Designing a nanobody against PqqD

The surface covered by the binder consisted mainly of β-strands, whose exposed backbone and nonpolar side chains were bordered by charged residues and the edge of a helix. It belonged to coenzyme PQQ synthesis protein D (PqqD) from Humibacillus xanthopallidus.

Target sequence: MSDDVEWGPASALSLRPVVDRLDTQDGTVVLVASGAAHRVVRLSHLGVEVLAAVGEGTTFDALEVAMLERLGPPPDGDLSRAVREAVRGLVEAGLLCVT

Starting nanobody sequence: QVQLVESGGGPVEAGGSLRLSCAASGRTFSILFMAWFRQAPGKEREFLSVLFPRSGRASIADSVKGRFTMSRDPAKITVYLQMNGLKPEDTAVYYCAALTRVDGEVADINDVMDDWGQGTQVTVSS

Backbone model:
Amino acid sequence: MSDDVEWGPASALSLRPVVDRLDTQDGTVVLVASGAAHRVVRLSHLGVEVLAAVGEGTTFDALEVAMLERLGPPPDGDLSRAVREAVRGLVEAGLLCVT
Amino acid sequence: QVQLVESGGGPVEAGGSLRLSCAASGRTFSILFMAWFRQAPGKEREFLSVLFPRSGRASIADSVKGRFTMSRDPAKITVYLQMNGLKPEDTAVYYCAALTRVDGEVADINDVMDDWGQGTQVTVSS
């Protein structure tokens, strides 16, 4: 069984628009509109930091560098895996676009 | 729990206007979003608009954009739906809903509302 297609280091990342964002005691909540669909997304701390680091646009390589600067190395040292998983979740939620 | 009470519905002629109100009471500090929906007889519930009460920013469904506007009273947890240019196809029961908690990850706004009002009937005659 083959794995899913994986984004490469030079793949471009950009933000998709959100309607609004609310910081709560239990986390950050965003309202996303896409055509007729409206979704409510609860962001992890990592998700919030990924979106902030993407900014006006970046690549996976640049994102990983930026995330290391923002968060430091994780105890297990696998920041790349954590960032890729967060990006996948954010793409599925309609908050990021990868090209 | 949050209790929601809609008001302002009723009969109106085509081309007319109505303003619906929804007053929230109870644990209103926990409200994340408030939204308007409608349901015509024999049809599925239709999302119309949603607003963050604290910021006042709103999103309006494409089907009613330009005719309907959602707003809030900044002094209390009350939201409004201003409906202009009403048409017979706008005839429905209009519901106010509130989301107070997001469990887990991503959810469609049509499926996640925690509290609902009783609804108010809007009937648009030709």

All structures and effects on binding described here were inferred by computation, not observed. Numbering runs sequentially along each chain, without an antibody scheme.

Initially, the binder's CDR1 loop lay against target L22, V29 and V40, CDR2 covered V19 to L22 and L31, and CDR3 paired with the backbone of H38 and V40. Each step altered the binder and was compared with the reference, the best design up to then.

Step 1. F33→M in CDR1 and R57→T in CDR2 together gave higher predicted affinity. Methionine kept the phenylalanine's contact with target V40 but left V29. Threonine traded a salt bridge with target D20 for a hydrogen bond and also reached V19. The trimmer side chains may have fitted better, though neither could be credited alone. This became the reference.

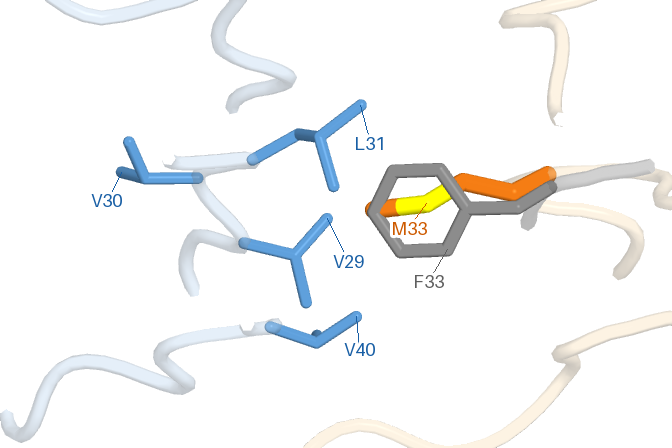
F33→M near target V29, L31 and V40, with the old side chain gray, the new one orange and target residues blue. Here and below, any dashes link polar atoms that lie close in one sampled model; only those that persist from model to model count as bonds in the text.

Step 2. With F52→N in CDR2, predicted affinity was far lower. The ring had covered target D20, R21, L22 and L31, whereas the variant could not be placed reliably. A polar amide was probably a poor cover for the two leucines.

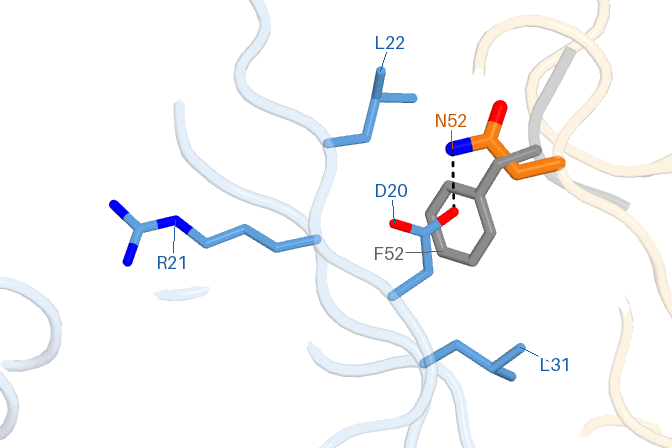
F52→N with target D20, R21, L22 and L31.

Step 3. The predicted effect of G104→Q in CDR3 was positive. Both residues only grazed target R42, but binder L99 and V102 now settled against V40. Replacing a flexible glycine may have steadied the loop, an indirect explanation at best. The change was carried forward.

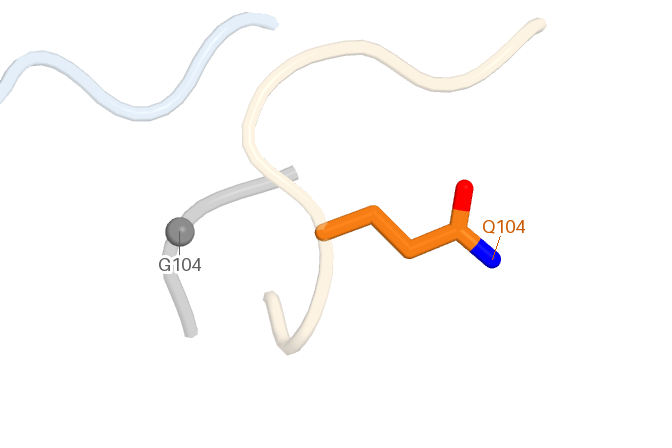
G104→Q, with the old binder overlaid on the new pose and no target residue near enough to draw.

Step 4. V106→M in CDR3 left predicted affinity essentially unchanged. Valine had touched target V41, while the longer methionine reached R39 and the helical residues E92 and A93. One set of contacts apparently substituted for another, and the reference stood.

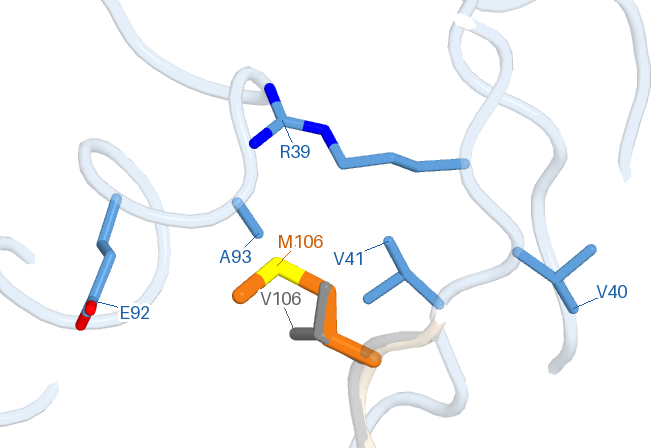
V106→M among target R39, V41, E92 and A93.

Step 5. Combining S59→I in CDR2 with A107→W in CDR3 had a strongly negative predicted effect. Serine had touched target V19 and hydrogen-bonded to H38, and alanine had paired with the V40 backbone. No dependable pose emerged. The missing hydroxyl, the added bulk, or both could have been responsible.

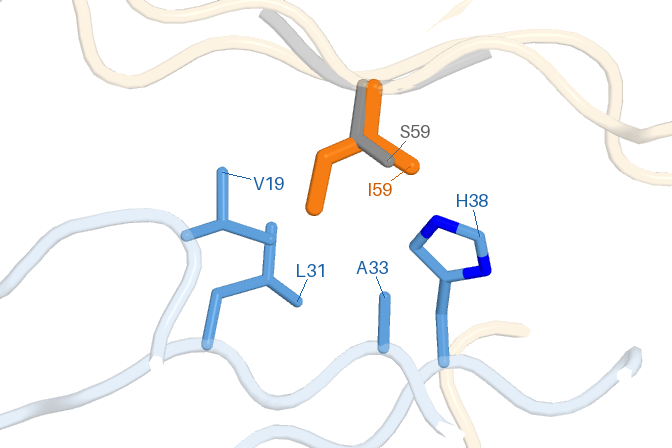
S59→I, overlaid on the earlier pose, near target V19, L31, A33 and H38.

Step 6. F52→V in CDR2 came with D103→Y, V106→M and A107→N in CDR3, and predicted affinity was higher. Valine retained target D20 and L22 while giving up R21 and L31. Tyrosine kept the backbone hydrogen bond to R42, and methionine moved from V41 to E92 and A93. Asparagine preserved the pairing with V40, rested against it, and added a side-chain hydrogen bond to its backbone.

Elsewhere, binder L32 reached target T24, R101 reached Q25, and R54 left L22 to bond with the D23 backbone, while T57 lost its bond to D20. The benefit could not be assigned to one change. All four entered the new reference.

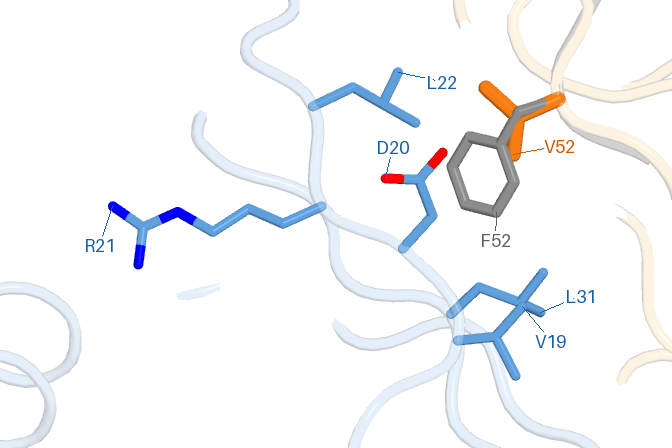
F52→V beside target D20, R21, L22 and L31.

Step 7. For V52→L in CDR2 with R101→S, D108→H and I109→P in CDR3, predicted affinity was much lower. The complex was too uncertain to read. In the reference, V52 had touched target D20 and L22, R101 had formed a salt bridge with D26, D108 had skimmed H38, and I109 had paired with the H38 backbone. Proline lacks an amide hydrogen and may have broken that pairing, but it was only one suspect.

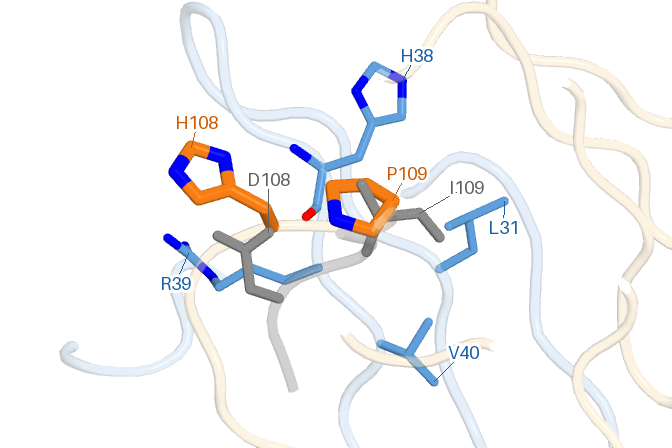
I109→P and D108→H, overlaid on the earlier pose, near target L31, H38, R39 and V40.

Step 8. Restoring arginine in CDR2, T57→R, had a roughly neutral predicted effect. Contact with target V19 and D20 persisted, and the D20 salt bridge returned. Ion pairs at an interface's edge often barely repay the cost of displacing water, which may have applied here. Threonine stayed.

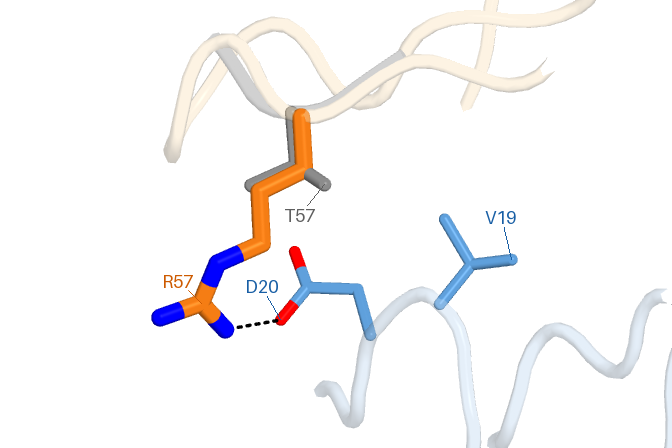
T57→R beside target V19 and D20.

Step 9. When S55→A accompanied T57→R in CDR2, predicted affinity was lower. Alanine could not make serine's hydrogen bond to target D20, the arginine now scarcely met V19 or D20, and binder R54 lost its bond to D23. Since T57→R alone had been neutral, the serine hydroxyl probably helped to seat this loop.

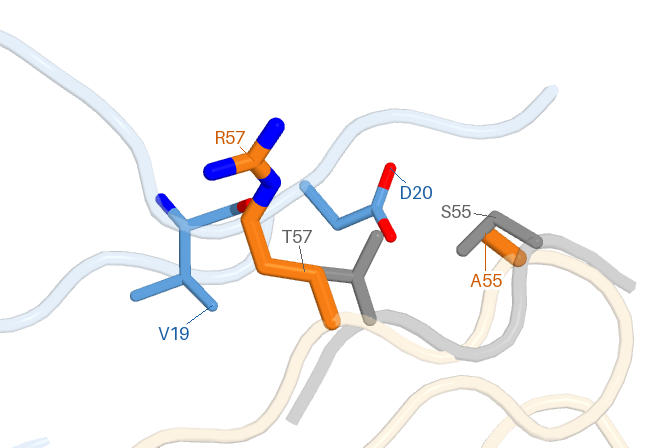
T57→R and S55→A near target V19 and D20.

Step 10. The predicted effect of M33→F in CDR1, V50→T in CDR2, and R101→Q and Y103→R in CDR3 was strongly negative. Phenylalanine added target L22 and V29 to methionine's L31 and V40, threonine still met L31, and position 103 kept its backbone bond to R42. Glutamine, however, lost the arginine's hold on Q25 and D26, and binder V102 lost its bond to D26. Release of that target loop may have outweighed the wider nonpolar contact.

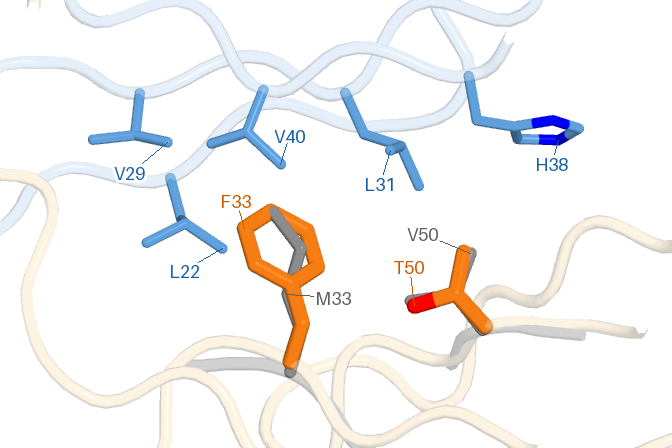
M33→F and V50→T with target L22, V29, L31 and V40.

Step 11. R54→L in CDR2 plus V112→I in CDR3 made little difference to predicted affinity. Leucine gave up the hydrogen bond to the target D23 backbone, while isoleucine reached V40, which valine had only brushed. Either both effects were small or they cancelled. Neither change was kept.

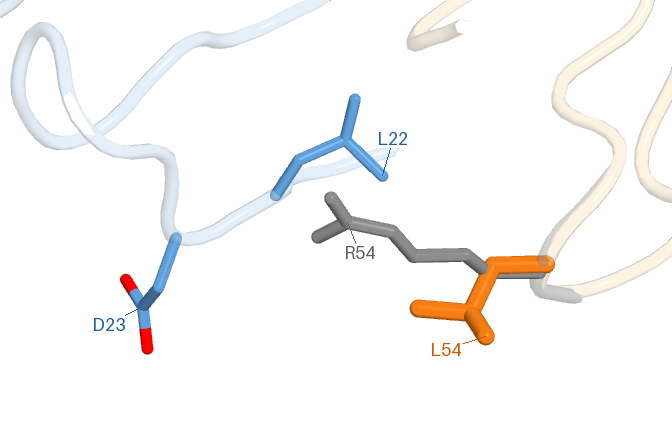
R54→L near target L22 and D23.

Step 12. V52→I and R54→D in CDR2, with L99→Y and Y103→N in CDR3, yielded far lower predicted affinity. Isoleucine retained target D20 and L22, and the new tyrosine retained V40. Positions 54 and 103 lost their bonds to D23 and R42, and binder R101 and V102 loosened from the Q25–D26 loop. Aspartate may have been unwelcome near such acidic residues, though it was not tested alone.

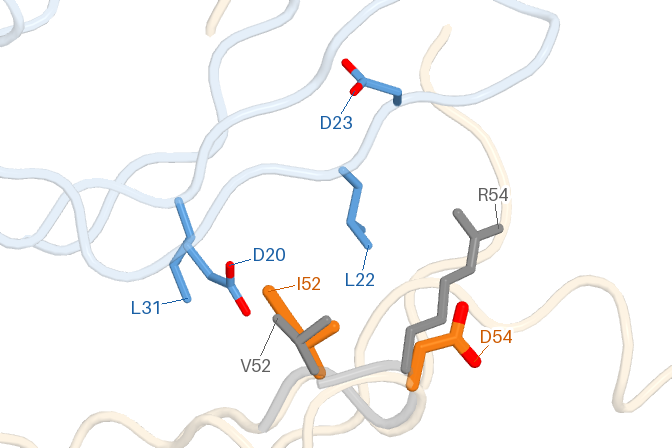
V52→I and R54→D with target D20, L22, D23 and L31.

Step 13. After A58→T in CDR2 and R101→K, Q104→G and N107→S in CDR3, predicted affinity was lower. Positions 58 and 104 remained marginal to target V19 and R42. Lysine, despite its charge, did not hold Q25 or D26, and binder V102 lost its D26 bond. Serine kept only the backbone pairing with V40. These losses, along with the reversal of step 3, could each have contributed.

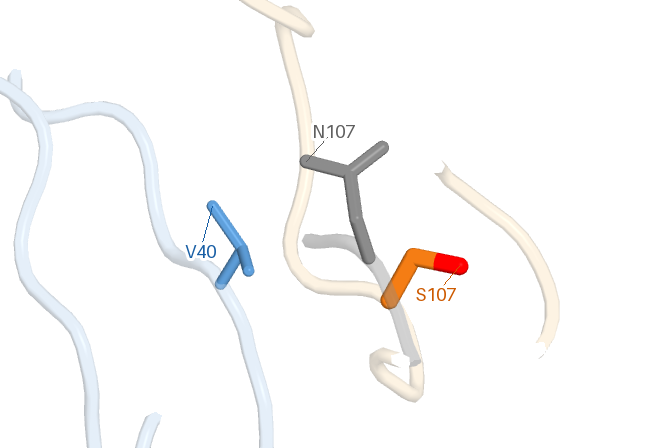
N107→S beside target V40.

Step 14. The CDR3 pair R101→D and N107→E had a negative predicted effect. Aspartate abandoned target Q25 and D26, as might be expected of like charges. Glutamate preserved the main-chain pairing with V40 but not asparagine's additional bond, since a carboxylate cannot donate one. Binder R54 and V102 also lost their bonds to D23 and D26.

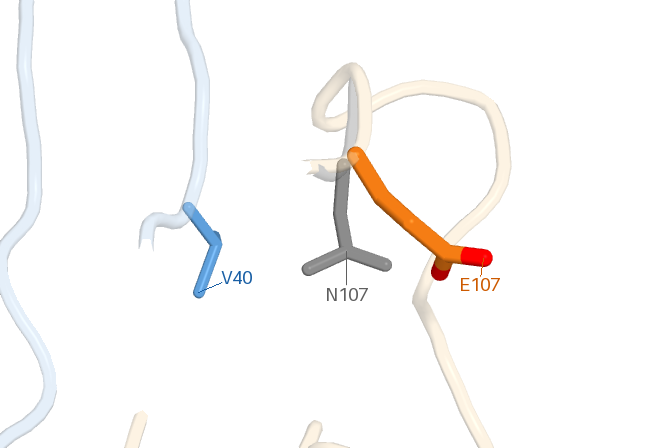
N107→E beside target V40.

Step 15. Predicted affinity was sharply lower with L32→F in CDR1, V50→T and A58→T in CDR2, and L99→M in CDR3. L32 had lain against target L22 and T24, V50 against L31 and L99 against V40, with A58 just bordering V19. Reshaping several nonpolar contacts at once may have spoiled the fit, but without a trustworthy pose the cause remained open.

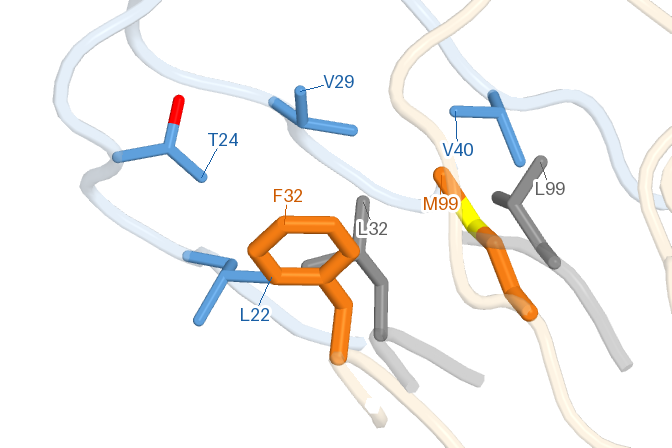
L32→F and L99→M with target L22, T24, V29 and V40.

Step 16. On its own, V102→D in CDR3 had a large negative predicted effect. Valine had nestled against target V29 and V40, with backbone hydrogen bonds to D26 and R42. Aspartate lost these and put a negative charge beside D26. Binder L32, R54 and L99 also lost contacts. Repulsion and the loss of nonpolar cover probably acted together.

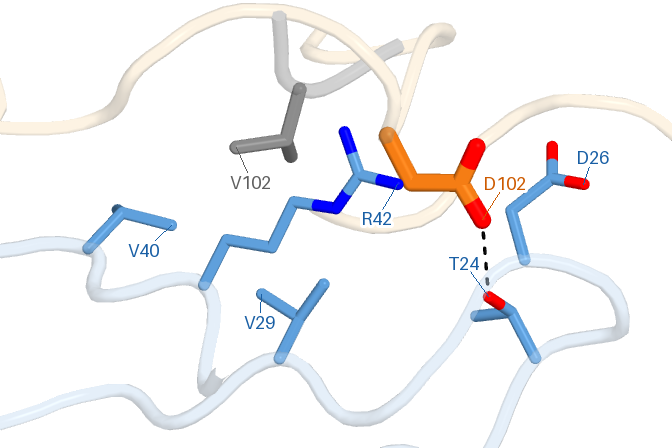
V102→D among target D26, V29, V40 and R42.

Step 17. L32→I in CDR1, S55→Q in CDR2, and V102→A and V112→L in CDR3 produced much lower predicted affinity. No convincing arrangement of the complex was found. The original residues had met target L22 and T24, bonded to D20, covered V29 and V40, and skirted V40, respectively. Shrinking V102 or displacing the S55 hydroxyl would fit earlier results, but neither was isolated.

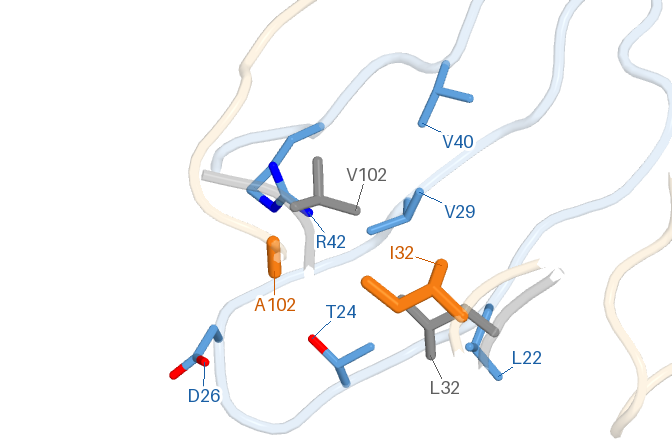
V102→A and L32→I with target L22, T24, V29 and V40.

Step 18. With V50→I and S55→K in CDR2 and N107→F and V112→I in CDR3, the predicted effect was strongly negative. I50 still met target L31, and I112 gained V40. Lysine replaced serine's hydrogen bond with a salt bridge to D20 and a bond to the R21 backbone. Phenylalanine kept only the main-chain pairing with V40, and binder R54 released D23. This mixture of gains and losses did not clearly explain so large a drop.

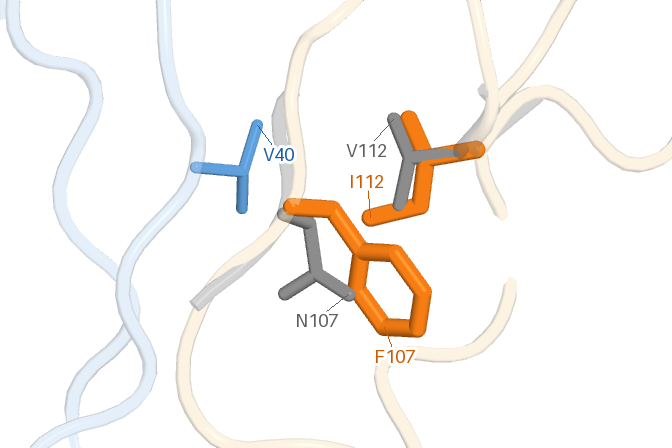
N107→F and V112→I around target V40.

Step 19. The single CDR3 change I109→T gave far lower predicted affinity. Isoleucine had paired with the target H38 backbone and leaned on that residue, while the variant's position was unresolved. Threonine is also β-branched and can make the same backbone bonds, so the larger, nonpolar side chain was probably what mattered.

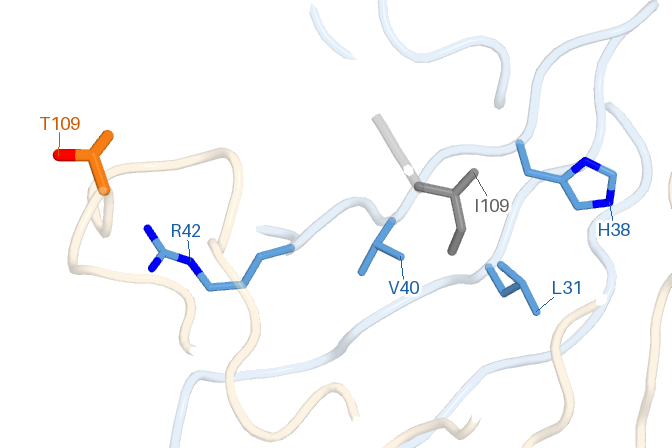
I109→T, overlaid on the earlier pose, near target L31, H38 and V40.

The best design overall was the reference from step 6, carrying F33→M, F52→V, R57→T, D103→Y, G104→Q, V106→M and A107→N. Its interface was modelled with confidence, and its predicted affinity was far higher than at the start.

Final nanobody sequence: QVQLVESGGGPVEAGGSLRLSCAASGRTFSILMMAWFRQAPGKEREFLSVLVPRSGTASIADSVKGRFTMSRDPAKITVYLQMNGLKPEDTAVYYCAALTRVYQEMNDINDVMDDWGQGTQVTVSS

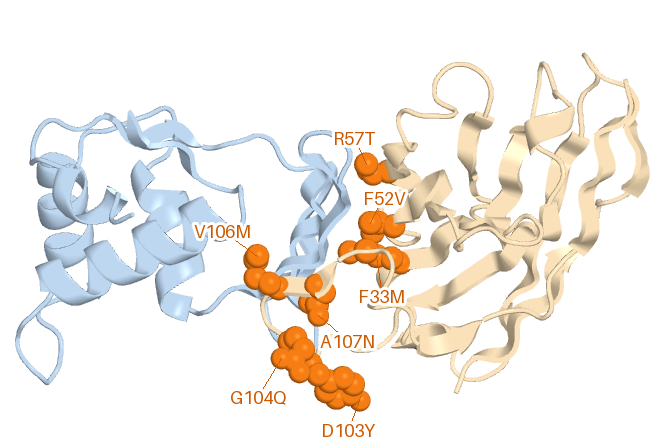
The final complex, with the target pale blue, the binder pale orange and side chains that differ from the start as orange spheres.

The predictions favored a CDR3 running along the target strand, with binder I109, N107 and E105 paired to the backbones of H38, V40 and R42. Single changes supported nonpolar side chains at three binder positions: V102 over target V29 and V40, I109 beside H38, and valine or phenylalanine at 52 over L22. They also favored glutamine over glycine at 104.

Around this core, the predictions favored a small hydroxyl at binder 55 for target D20. Less certainly, because they were only changed in groups, they favored arginine at 101 for D26, asparagine at 107 for the V40 backbone, and nonpolar residues at 32, 50 and 99. Positions 57 and 106 tolerated the alternatives tried.

The clearest things to avoid were polar replacements at binder 52 and 109, and negative charge at 102, next to target D26. Aromatic residues at 107 and proline at 109 were also suspect, and an added salt bridge to D20 did not by itself raise predicted affinity.